# Fitting a nanobody to a helical surface of acyl-CoA thioesterase

A protein surface built from helices and short loops mixes apolar side chains, charged groups and exposed backbone. A binder must cover the first without depriving the others of hydrogen bonds. This was the problem posed to a 118-residue nanobody by a bacterial acyl-CoA thioesterase.

Target sequence: MQMEPLRVRVRYAETDQMGVAHHAAYLVWFEAARTEYLRFLGFSYRHLEESGLFLPVVESLCRYRDPVTYDDVLKITARLQELRRVRITLAYRACKEDDSLSAEGYTVHALLNREGKPVSFPADLRAALAAALGSTK

Starting nanobody: QVQLVESGGGLVQAGGSLRLSCAASGSVSRIKMMGWYRQAPGKERELVAAIFSRSGLIYYADSVKGRFTISRDNAKNTVYLQMNSLKPEDTAVYYCAATLLNSFPEYWGQGTQVTVSS

Predicted structure:
Amino acid sequence: MQMEPLRVRVRYAETDQMGVAHHAAYLVWFEAARTEYLRFLGFSYRHLEESGLFLPVVESLCRYRDPVTYDDVLKITARLQELRRVRITLAYRACKEDDSLSAEGYTVHALLNREGKPVSFPADLRAALAAALGSTK
Amino acid sequence: QVQLVESGGGLVQAGGSLRLSCAASGSVSRIKMMGWYRQAPGKERELVAAIFSRSGLIYYADSVKGRFTISRDNAKNTVYLQMNSLKPEDTAVYYCAATLLNSFPEYWGQGTQVTVSS
């Protein structure tokens, strides 16, 4: 079973004076896609945080290939690229409706407890992530 | 609000097979994961296999890959663990478990003993 891409319509507020989507908007769109990806695996940020676990971004990168303008539609995908003891890397693609690439990138996340210390993924979360990584071939 | 009823454990010779069943009732639409844990005497409880409701992804512990198969009958809200090529090391109490969406209580069955003799 595969997750459908997140569809985003570029809003006027997301564009700059050049009439194209601001570079930072992609990071917000990547975040939205990441949130839905985790829900697809059976997990939400809210539930993790209620249990004392936090998954902040410790590194992000976006490479911009082709701009988009107000009212364009993007298809955003997120996938697990790497699973480590206390970190994950998610990769993203933002494609236009014709499947041409608008941007791509990644985020690295550390799992922290309430004291801000790195901790290992809980068994059920690690199982979901491991299964997702094994299915991306 | 979820009840789990396990069955299918027992005594079997090494190399044999058993099939465990776990029927879920109650708030089953909120289940995000059902799976099997096991605990041998003096050891930590370990996740053996799990099936995730929305994604359909399946997890196996390395120690059971290729020998155990988890499956789900959605009409019966029942998860099965087919255990083939059993080894004495598989001897443990096996627990069915479920985790719900939008909450974090875990639900457990009573456990079923699996004993694999040499």
């Amino acid at each position: 079973m595969q997750m459908e891409p997140l569809r985003v319509r570029v809003r006027y507020a997301e564009t700059d004076q050049m009439g194209v989507a601001h570079h930072a908007a992609y990071l917000v769109w990547f975040e939205a896609a990441r949130t839905e990806y985790l829900r697809f695996l059976g997990f939400s940020y809210r539930h993790l945080e209620e249990s004392g676990l936090f998954l902040p971004v410790v590194e992000s990168l976006c490479r911009y290939r082709d701009p988009v303008t107000y009212d364009d539609v993007l298809k955003i995908t997120a996938r697990l690229q790497e699973l480590r003891r206390v970190r994950i890397t998610l990769a993203y693609r933002a494609c236009k409706e014709d499947d041409s690439l608008s941007a791509e990138g990644y985020t690295v996340h550390a799992l922290l407890n309430r004291e801000g210390k790195p901790v290992s993924f809980p068994a059920d979360l690690r199982a979901a992530l491991a299964a997702a990584l094994g299915s991306t071939k | 609000q979820v009840q789990l009823v396990e069955s299918g454990g027992g005594l079997v010779q090494a190399g044999g097979s058993l099939r465990l069943s776990c029927a879920a009732s109650g708030s089953v639409s909120r289940i995000k994961m059902m799976g099997w844990y096991r605990q041998a005497p003096g050891k930590e409880r370990e996740l053996v296999a799990a099936i995730f409701s929305r994604s359909g992804l399946i997890y196996y512990a390395d120690s059971v890959k290729g020998r155990f198969t988890i499956s789900r009958d959605n009409a019966k809200n029942t998860v099965y663990l087919q255990m083939n090529s059993l080894k004495p090391e598989d001897t443990a109490v096996y627990y069915c478990a479920a985790t719900l969406l939008n909450s974090f209580p875990e639900y457990w069955g009573q456990g079923t003993q699996v004993t694999v003799s040499s």

All structures and binding outcomes here were computed, not measured. Residues are numbered sequentially along each chain, with no antibody numbering scheme. Substitutions always belonged to the binder, and target residues are identified as such. Each variant was built on the incumbent, the best design so far, and replaced it only if predicted to bind better. The starting nanobody had no well-defined pose.

## The binding loops and the target's helices

The variant with threonine in place of Lys32, leucine in place of Ser53 and isoleucine in place of Arg54 was predicted to bind far better and became the incumbent. Ile54, in CDR2, packed against target Phe40, while Thr32, in CDR1, grazed target Gly42. Leu53 made no lasting contact. An apolar side chain plausibly suited the phenyl ring better than arginine, although the credit belonged to the substitutions jointly.

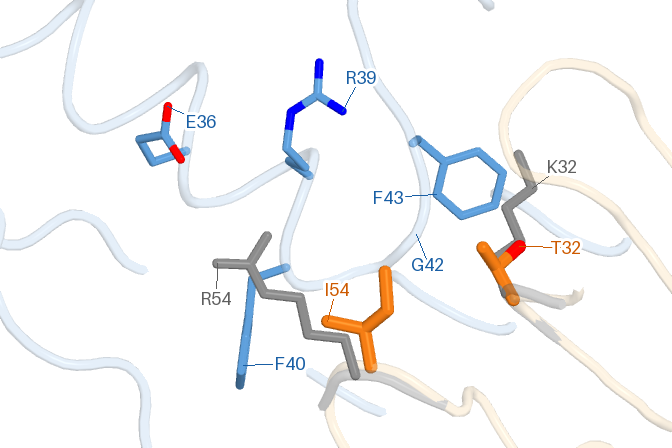
Isoleucine for Arg54 and threonine for Lys32 near target Phe40 and Gly42, with old side chains gray, new ones orange and target residues blue. Throughout, dashed lines are the polar contacts of just the one model drawn; a bond that most other predictions lack is treated as absent in the text.

With glutamate in place of Ile54, valine in place of Tyr59 and methionine in place of Asn102, the modelled hold on the target was far weaker. The old residues had rested on target Phe40, Ala127 and His47, respectively, and no reliable pose remained. A carboxylate was probably a poor partner for Phe40, and valine may have been too short to reach Ala127.

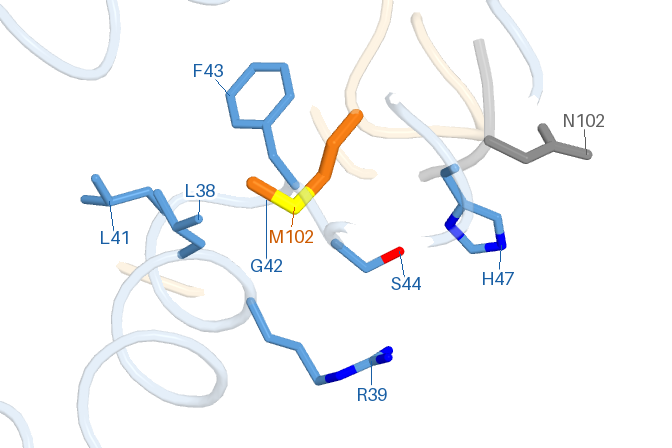
Methionine for Asn102, laid onto the earlier pose near target Ser44 and His47.

The variant carrying valine in place of Met34 and aspartate in place of Asn102 was expected to keep roughly the incumbent's affinity, and was not retained. Neither residue at position 34 steadily touched the target. Asp102 gave up the asparagine's packing on target His47, suggesting that this CDR3 contact was dispensable.

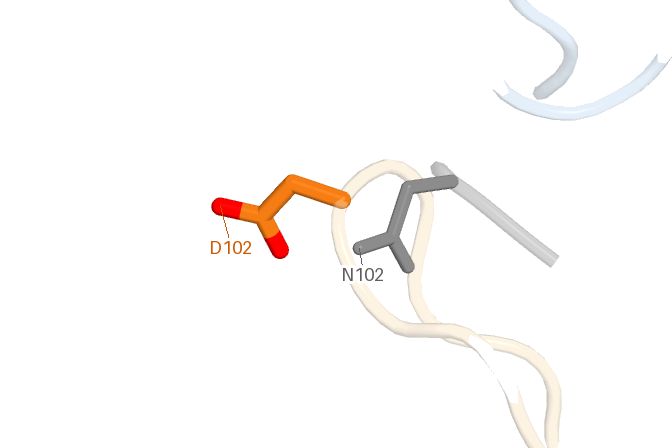
Aspartate for Asn102, with the old binder laid onto the new pose and no target residue close enough to draw.

For histidine in place of Met33 and lysine in place of Pro105, the computed verdict was strongly favorable, and both were carried forward. Met33 had only brushed target Asp124. His33 hydrogen-bonded to it and packed against both it and target Phe43, as befitted a ring that is both flat and polar. Lys105 lost the proline's contact with Asp124.

Elsewhere, Thr32 packed on target Gly42 and hydrogen-bonded to its backbone, and framework Leu47 met target Ala123. Binder Leu101, Asn102 and Phe104 left target Gly42, His47 and Pro122, respectively. His33 offered the clearest explanation for the gain, though it was not tested alone.

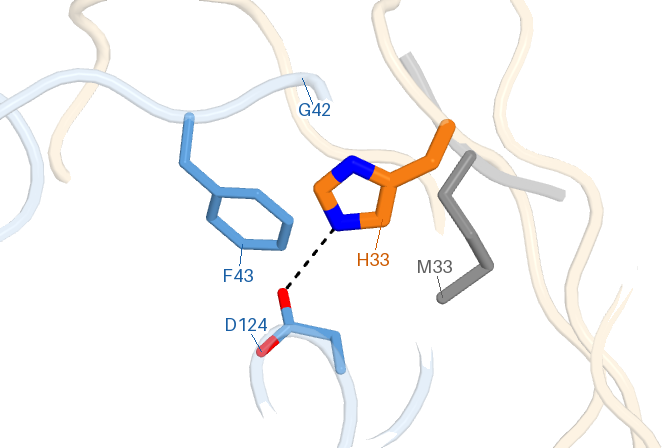
Histidine for Met33 beside target Gly42, Phe43 and Asp124.

## CDR2 and the region around target Phe40

Serine in place of Ile54, tryptophan in place of Leu57 and alanine in place of Ser103 seemed to hurt predicted binding severely. Ile54 had covered target Phe40, Leu57 had lain against target Met1, Ala131 and Ala132, and the backbone of Ser103 had hydrogen-bonded to target His47. The pose became uncertain, perhaps because serine offered too little apolar surface and tryptophan too much bulk.

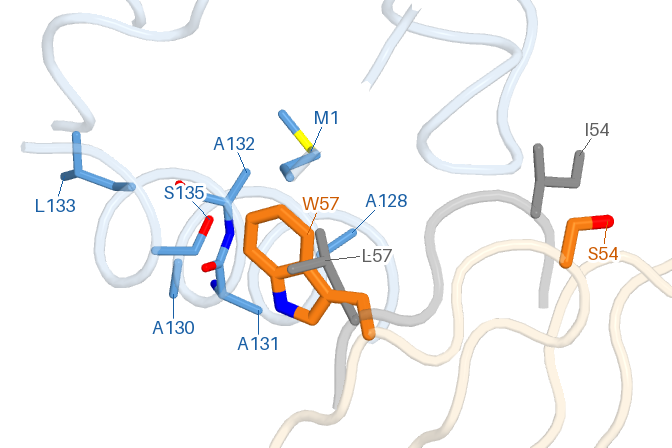
Tryptophan for Leu57 and serine for Ile54, laid onto the earlier pose near target Met1, Ala131 and Ala132.

The variant with leucine in place of Ser55 and phenylalanine in place of Ser103 was predicted to bind far worse, and lacked a settled pose. Ser55 had packed on target Phe40 and formed a backbone-to-backbone hydrogen bond with it. Both serines had thus bonded through the main chain, a close approach that larger side chains might have obstructed.

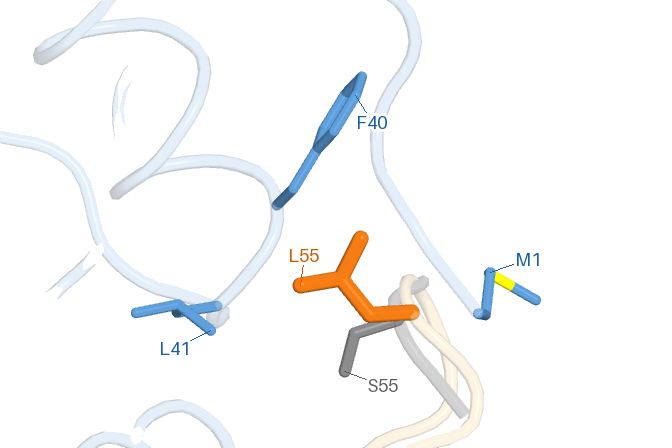
Leucine for Ser55 near target Met1, Phe40 and Leu41.

With proline in place of Ile54 and glycine in place of Leu57, the computed hold was much weaker and no clear pose emerged. The substitutions removed the side chains that had covered target Phe40 and the Ala131 region. Proline restricts a backbone and glycine loosens it, so CDR2 may also have changed shape.

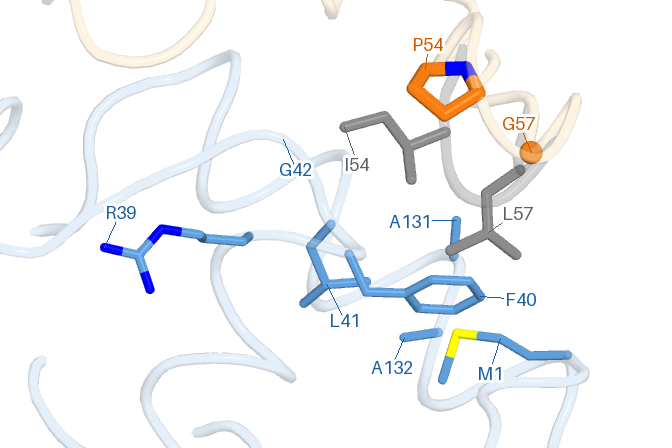
Glycine for Leu57 and proline for Ile54, laid onto the earlier pose near target Phe40, Ala131 and Ala132.

The variant bearing glycine in place of Ser55, glutamate in place of Tyr59 and proline in place of Leu101 was expected to lose much of its affinity. It could not be placed reliably. Leu101 had only skimmed target Ser44, so likelier causes were a more flexible backbone beside target Phe40 or a charge where tyrosine had covered target Ala127.

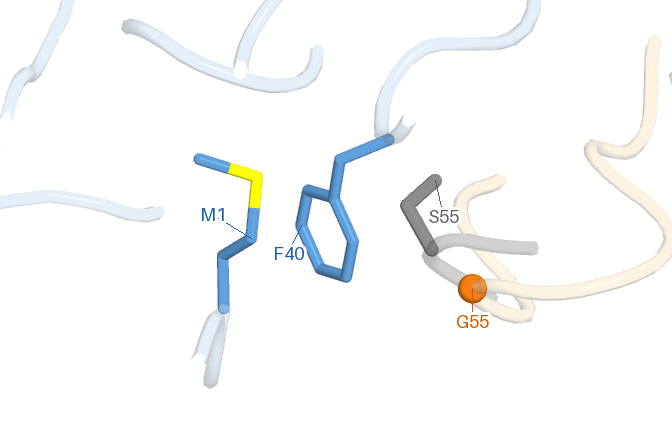
Glycine for Ser55, laid onto the earlier pose near target Met1 and Phe40.

For arginine in place of Ser55, tyrosine in place of Leu57 and leucine in place of Phe104, the predicted verdict was strongly unfavorable, with no dependable pose. The larger CDR2 residues may have crowded target Phe40 and the alanines that Leu57 had covered. CDR3 also lost the ring that had packed on target Glu50.

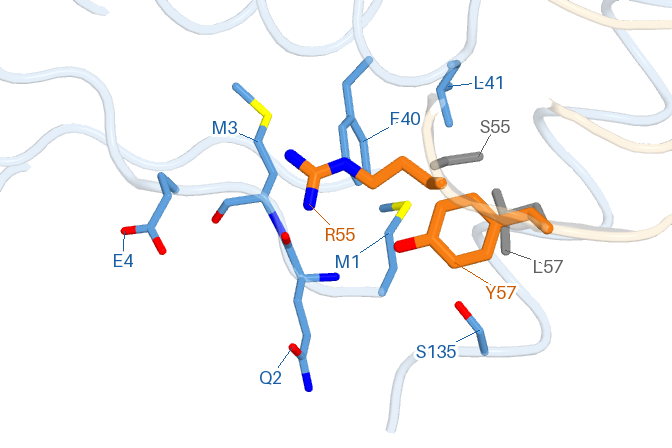
Tyrosine for Leu57 and arginine for Ser55, laid onto the earlier pose near target Met1, Phe40 and Leu41.

## Packing across the two helical regions

Lysine in place of Thr32 and leucine in place of Ile54 appeared to harm modelled binding greatly, although a pose survived. Lys32 preserved the packing and hydrogen bond at target Gly42. Leu54, however, only grazed target Met1, Arg39, Phe40 and Gly42, where isoleucine had packed on Phe40.

Binder Tyr59 gained target Ala130 and Asn102 regained target His47, but binder Leu47, Phe52 and Phe104 lost target Ala123, Phe43 and Glu50, respectively. Since leucine and isoleucine are isomers, the looser contact suggested that shape mattered at position 54 as well as hydrophobicity.

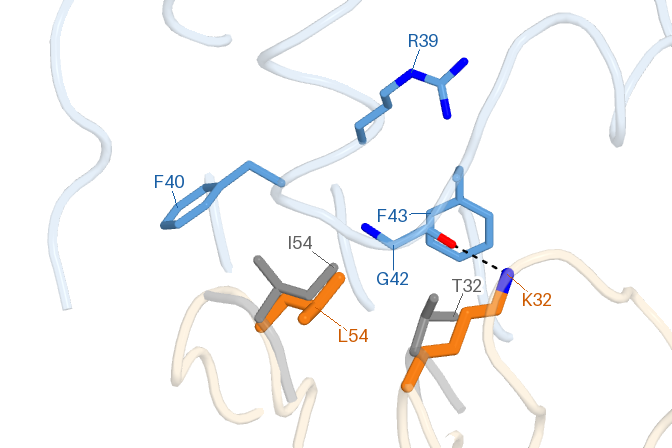
Leucine for Ile54 and lysine for Thr32 near target Arg39, Phe40 and Gly42.

The variant with proline in place of Leu57 and leucine in place of Ile58 was predicted to bind much more weakly, and its pose was unresolved. Ile58 had made only glancing contact with target Ala131. Losing Leu57's reach across target Met1, Ala131 and Ala132 was the more plausible cause.

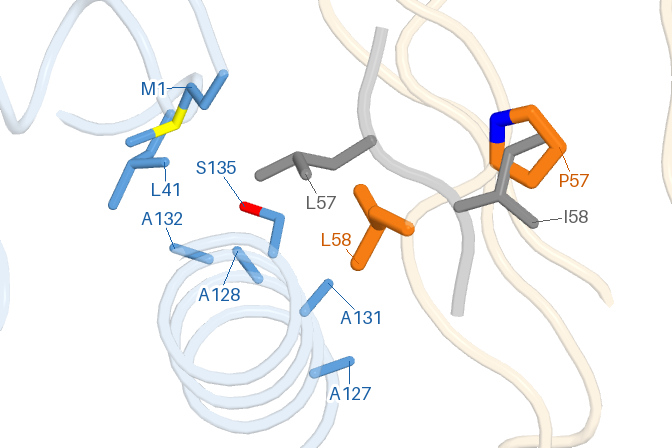
Proline for Leu57 and leucine for Ile58, laid onto the earlier pose near target Met1, Ala131 and Ala132.

With alanine in place of Ile54 and methionine in place of Phe104, the modelled hold was far weaker. Ala54 scarcely reached target Phe40, and Met104 packed on target His47 and Ser51 instead of Glu50. These new contacts apparently did not make up for those lost.

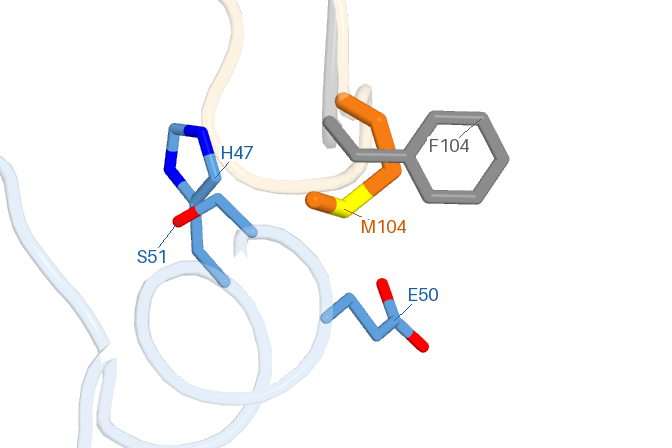
Methionine for Phe104 beside target His47, Glu50 and Ser51.

The variant carrying isoleucine in place of Leu57, asparagine in place of Tyr59 and threonine in place of Phe104 was expected to lose affinity heavily, and had no stable pose. The aromatic rings that had covered target Ala127 and Glu50 gave way to small polar groups. That loss may have sufficed, leaving the effect of the subtler change at position 57 unknown.

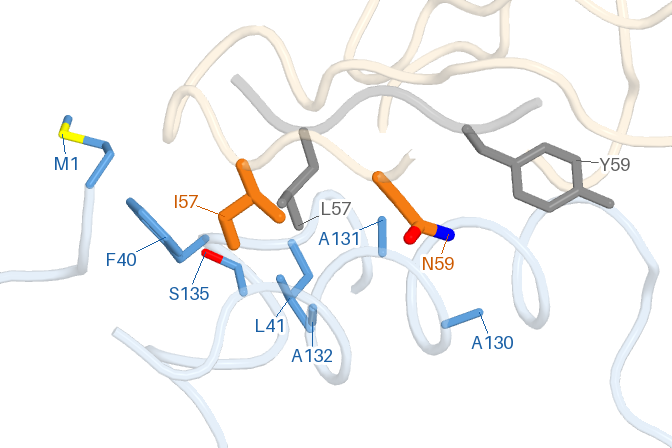
Isoleucine for Leu57 and asparagine for Tyr59 near target Met1, Ala131 and Ala132.

## The loops around target Phe43 and Asp124

For serine in place of Arg30 and serine in place of Thr99, the computed verdict was favorable, and this variant became the incumbent. Position 30 made no steady contact before or after. Thr99 had lightly touched target His47 and Asp124, whereas Ser99 brushed only Asp124. These contacts did not explain the gain. In the new model, Leu101 packed on target Phe43.

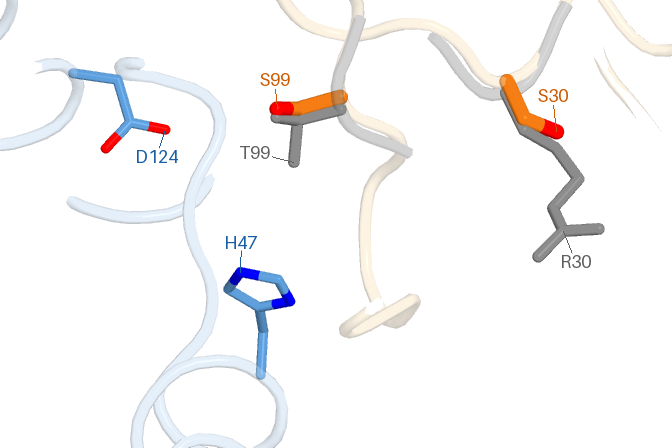
Serine for Thr99 and serine for Arg30, with target His47 and Asp124.

Tyrosine in place of His33, leucine in place of Ile54 and arginine in place of Leu101 seemed very damaging to predicted binding, and left no clear pose. The old residues had engaged target Asp124, Phe43 and Phe40. Tyrosine can donate a hydrogen bond, but its greater length may have misplaced the donor, while arginine brought charge to an apolar contact.

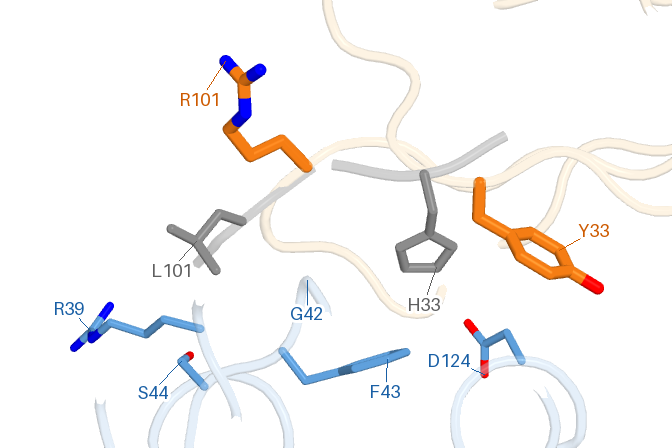
Tyrosine for His33 and arginine for Leu101 near target Phe43 and Asp124.

The variant with leucine in place of Tyr59 and phenylalanine in place of Leu101 was predicted to bind far worse, without a reliable pose. Both new residues were hydrophobic, so the old contacts with target Ala127 and Phe43 probably depended on size and shape too.

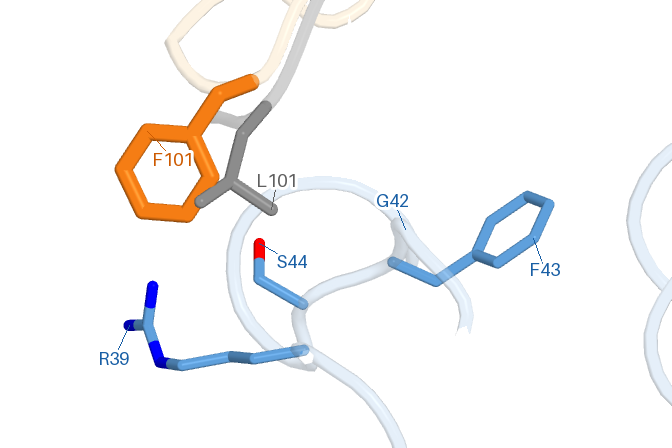
Phenylalanine for Leu101, laid onto the earlier pose near target Gly42, Phe43 and Ser44.

With threonine in place of Ser55 and valine in place of Glu106, the computed hold was much weaker and the pose uncertain. Removing Glu106 should have relieved repulsion from nearby target Asp124. Any such benefit was outweighed, perhaps because branching disturbed the backbone at position 55, beside target Phe40, or at 106 itself.

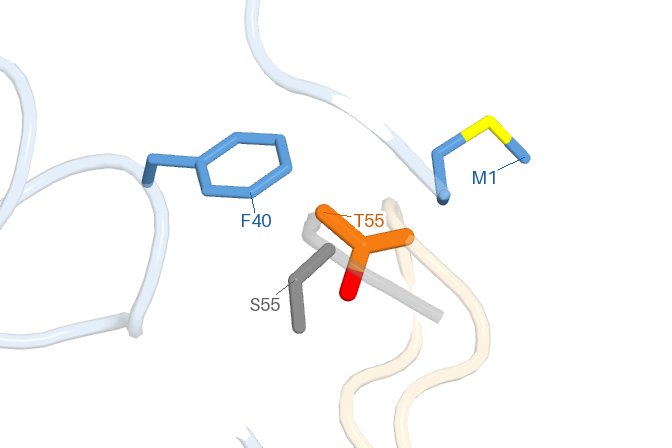
Threonine for Ser55, laid onto the earlier pose near target Met1 and Phe40.

The variant bearing lysine in place of Ile54, glutamine in place of Leu57 and aspartate in place of Leu101 was expected to lose much affinity, and no definite pose was found. The old side chains had covered target Phe40, Ala131, Ala132 and Phe43. Their polar replacements would probably have shed water there without finding compensating partners.

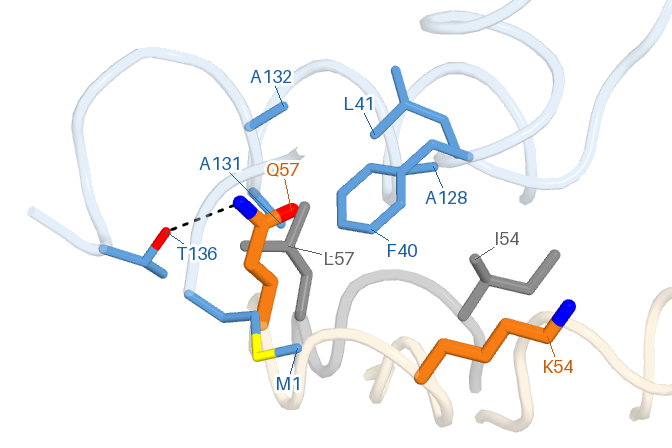
Glutamine for Leu57 and lysine for Ile54 near target Phe40, Ala131 and Ala132.

## What the target asks of a binder

The best design carried Ser30, Thr32, His33, Leu53, Ile54, Ser99 and Lys105. It had a confidently modelled interface and was predicted to bind far better than the starting nanobody.

Final nanobody: QVQLVESGGGLVQAGGSLRLSCAASGSVSSITHMGWYRQAPGKERELVAAIFLISGLIYYADSVKGRFTISRDNAKNTVYLQMNSLKPEDTAVYYCAASLLNSFKEYWGQGTQVTVSS

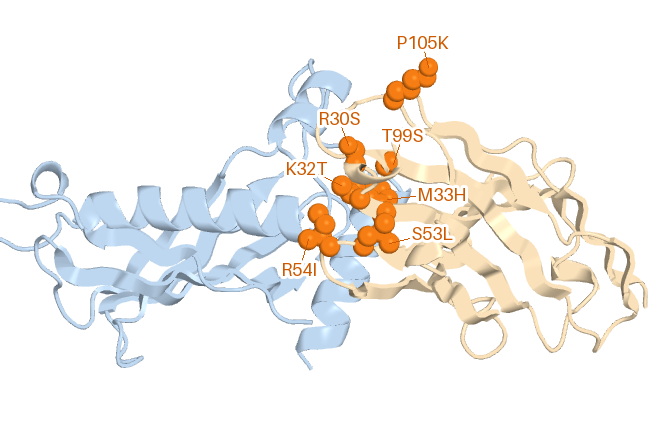
The final complex, with the target pale blue, the binder pale orange and side chains that differ from the start as orange spheres.

Because substitutions always came in groups, preferences at single positions remained inferences. The predictions favored well-fitted apolar and aromatic side chains: Ile54 on target Phe40, Leu57 on target Ala131 and Ala132, Tyr59 on target Ala127, and Leu101 on target Phe43. Binder Phe52 bridged target Phe43, Ala127 and Ala128, while Leu47 met target Ala123 and Phe104 lay on target Glu50.

They also favored compact polar residues among these contacts. His33 hydrogen-bonded to target Asp124 and Thr32 to the backbone of target Gly42, while the backbones of Ser55 and Ser103 bonded to target Phe40 and His47. Position 102 appeared more tolerant, and Glu106 remained close to a like charge.

The predictions disfavored charged or small polar replacements at the apolar contacts, proline or glycine at the CDR2 contact positions, and added bulk at 55 or 57. Even conservative exchanges at 54, 55 and 57 appeared only in variants predicted to bind far worse, suggesting that this surface required a particular shape as well as the appropriate chemistry.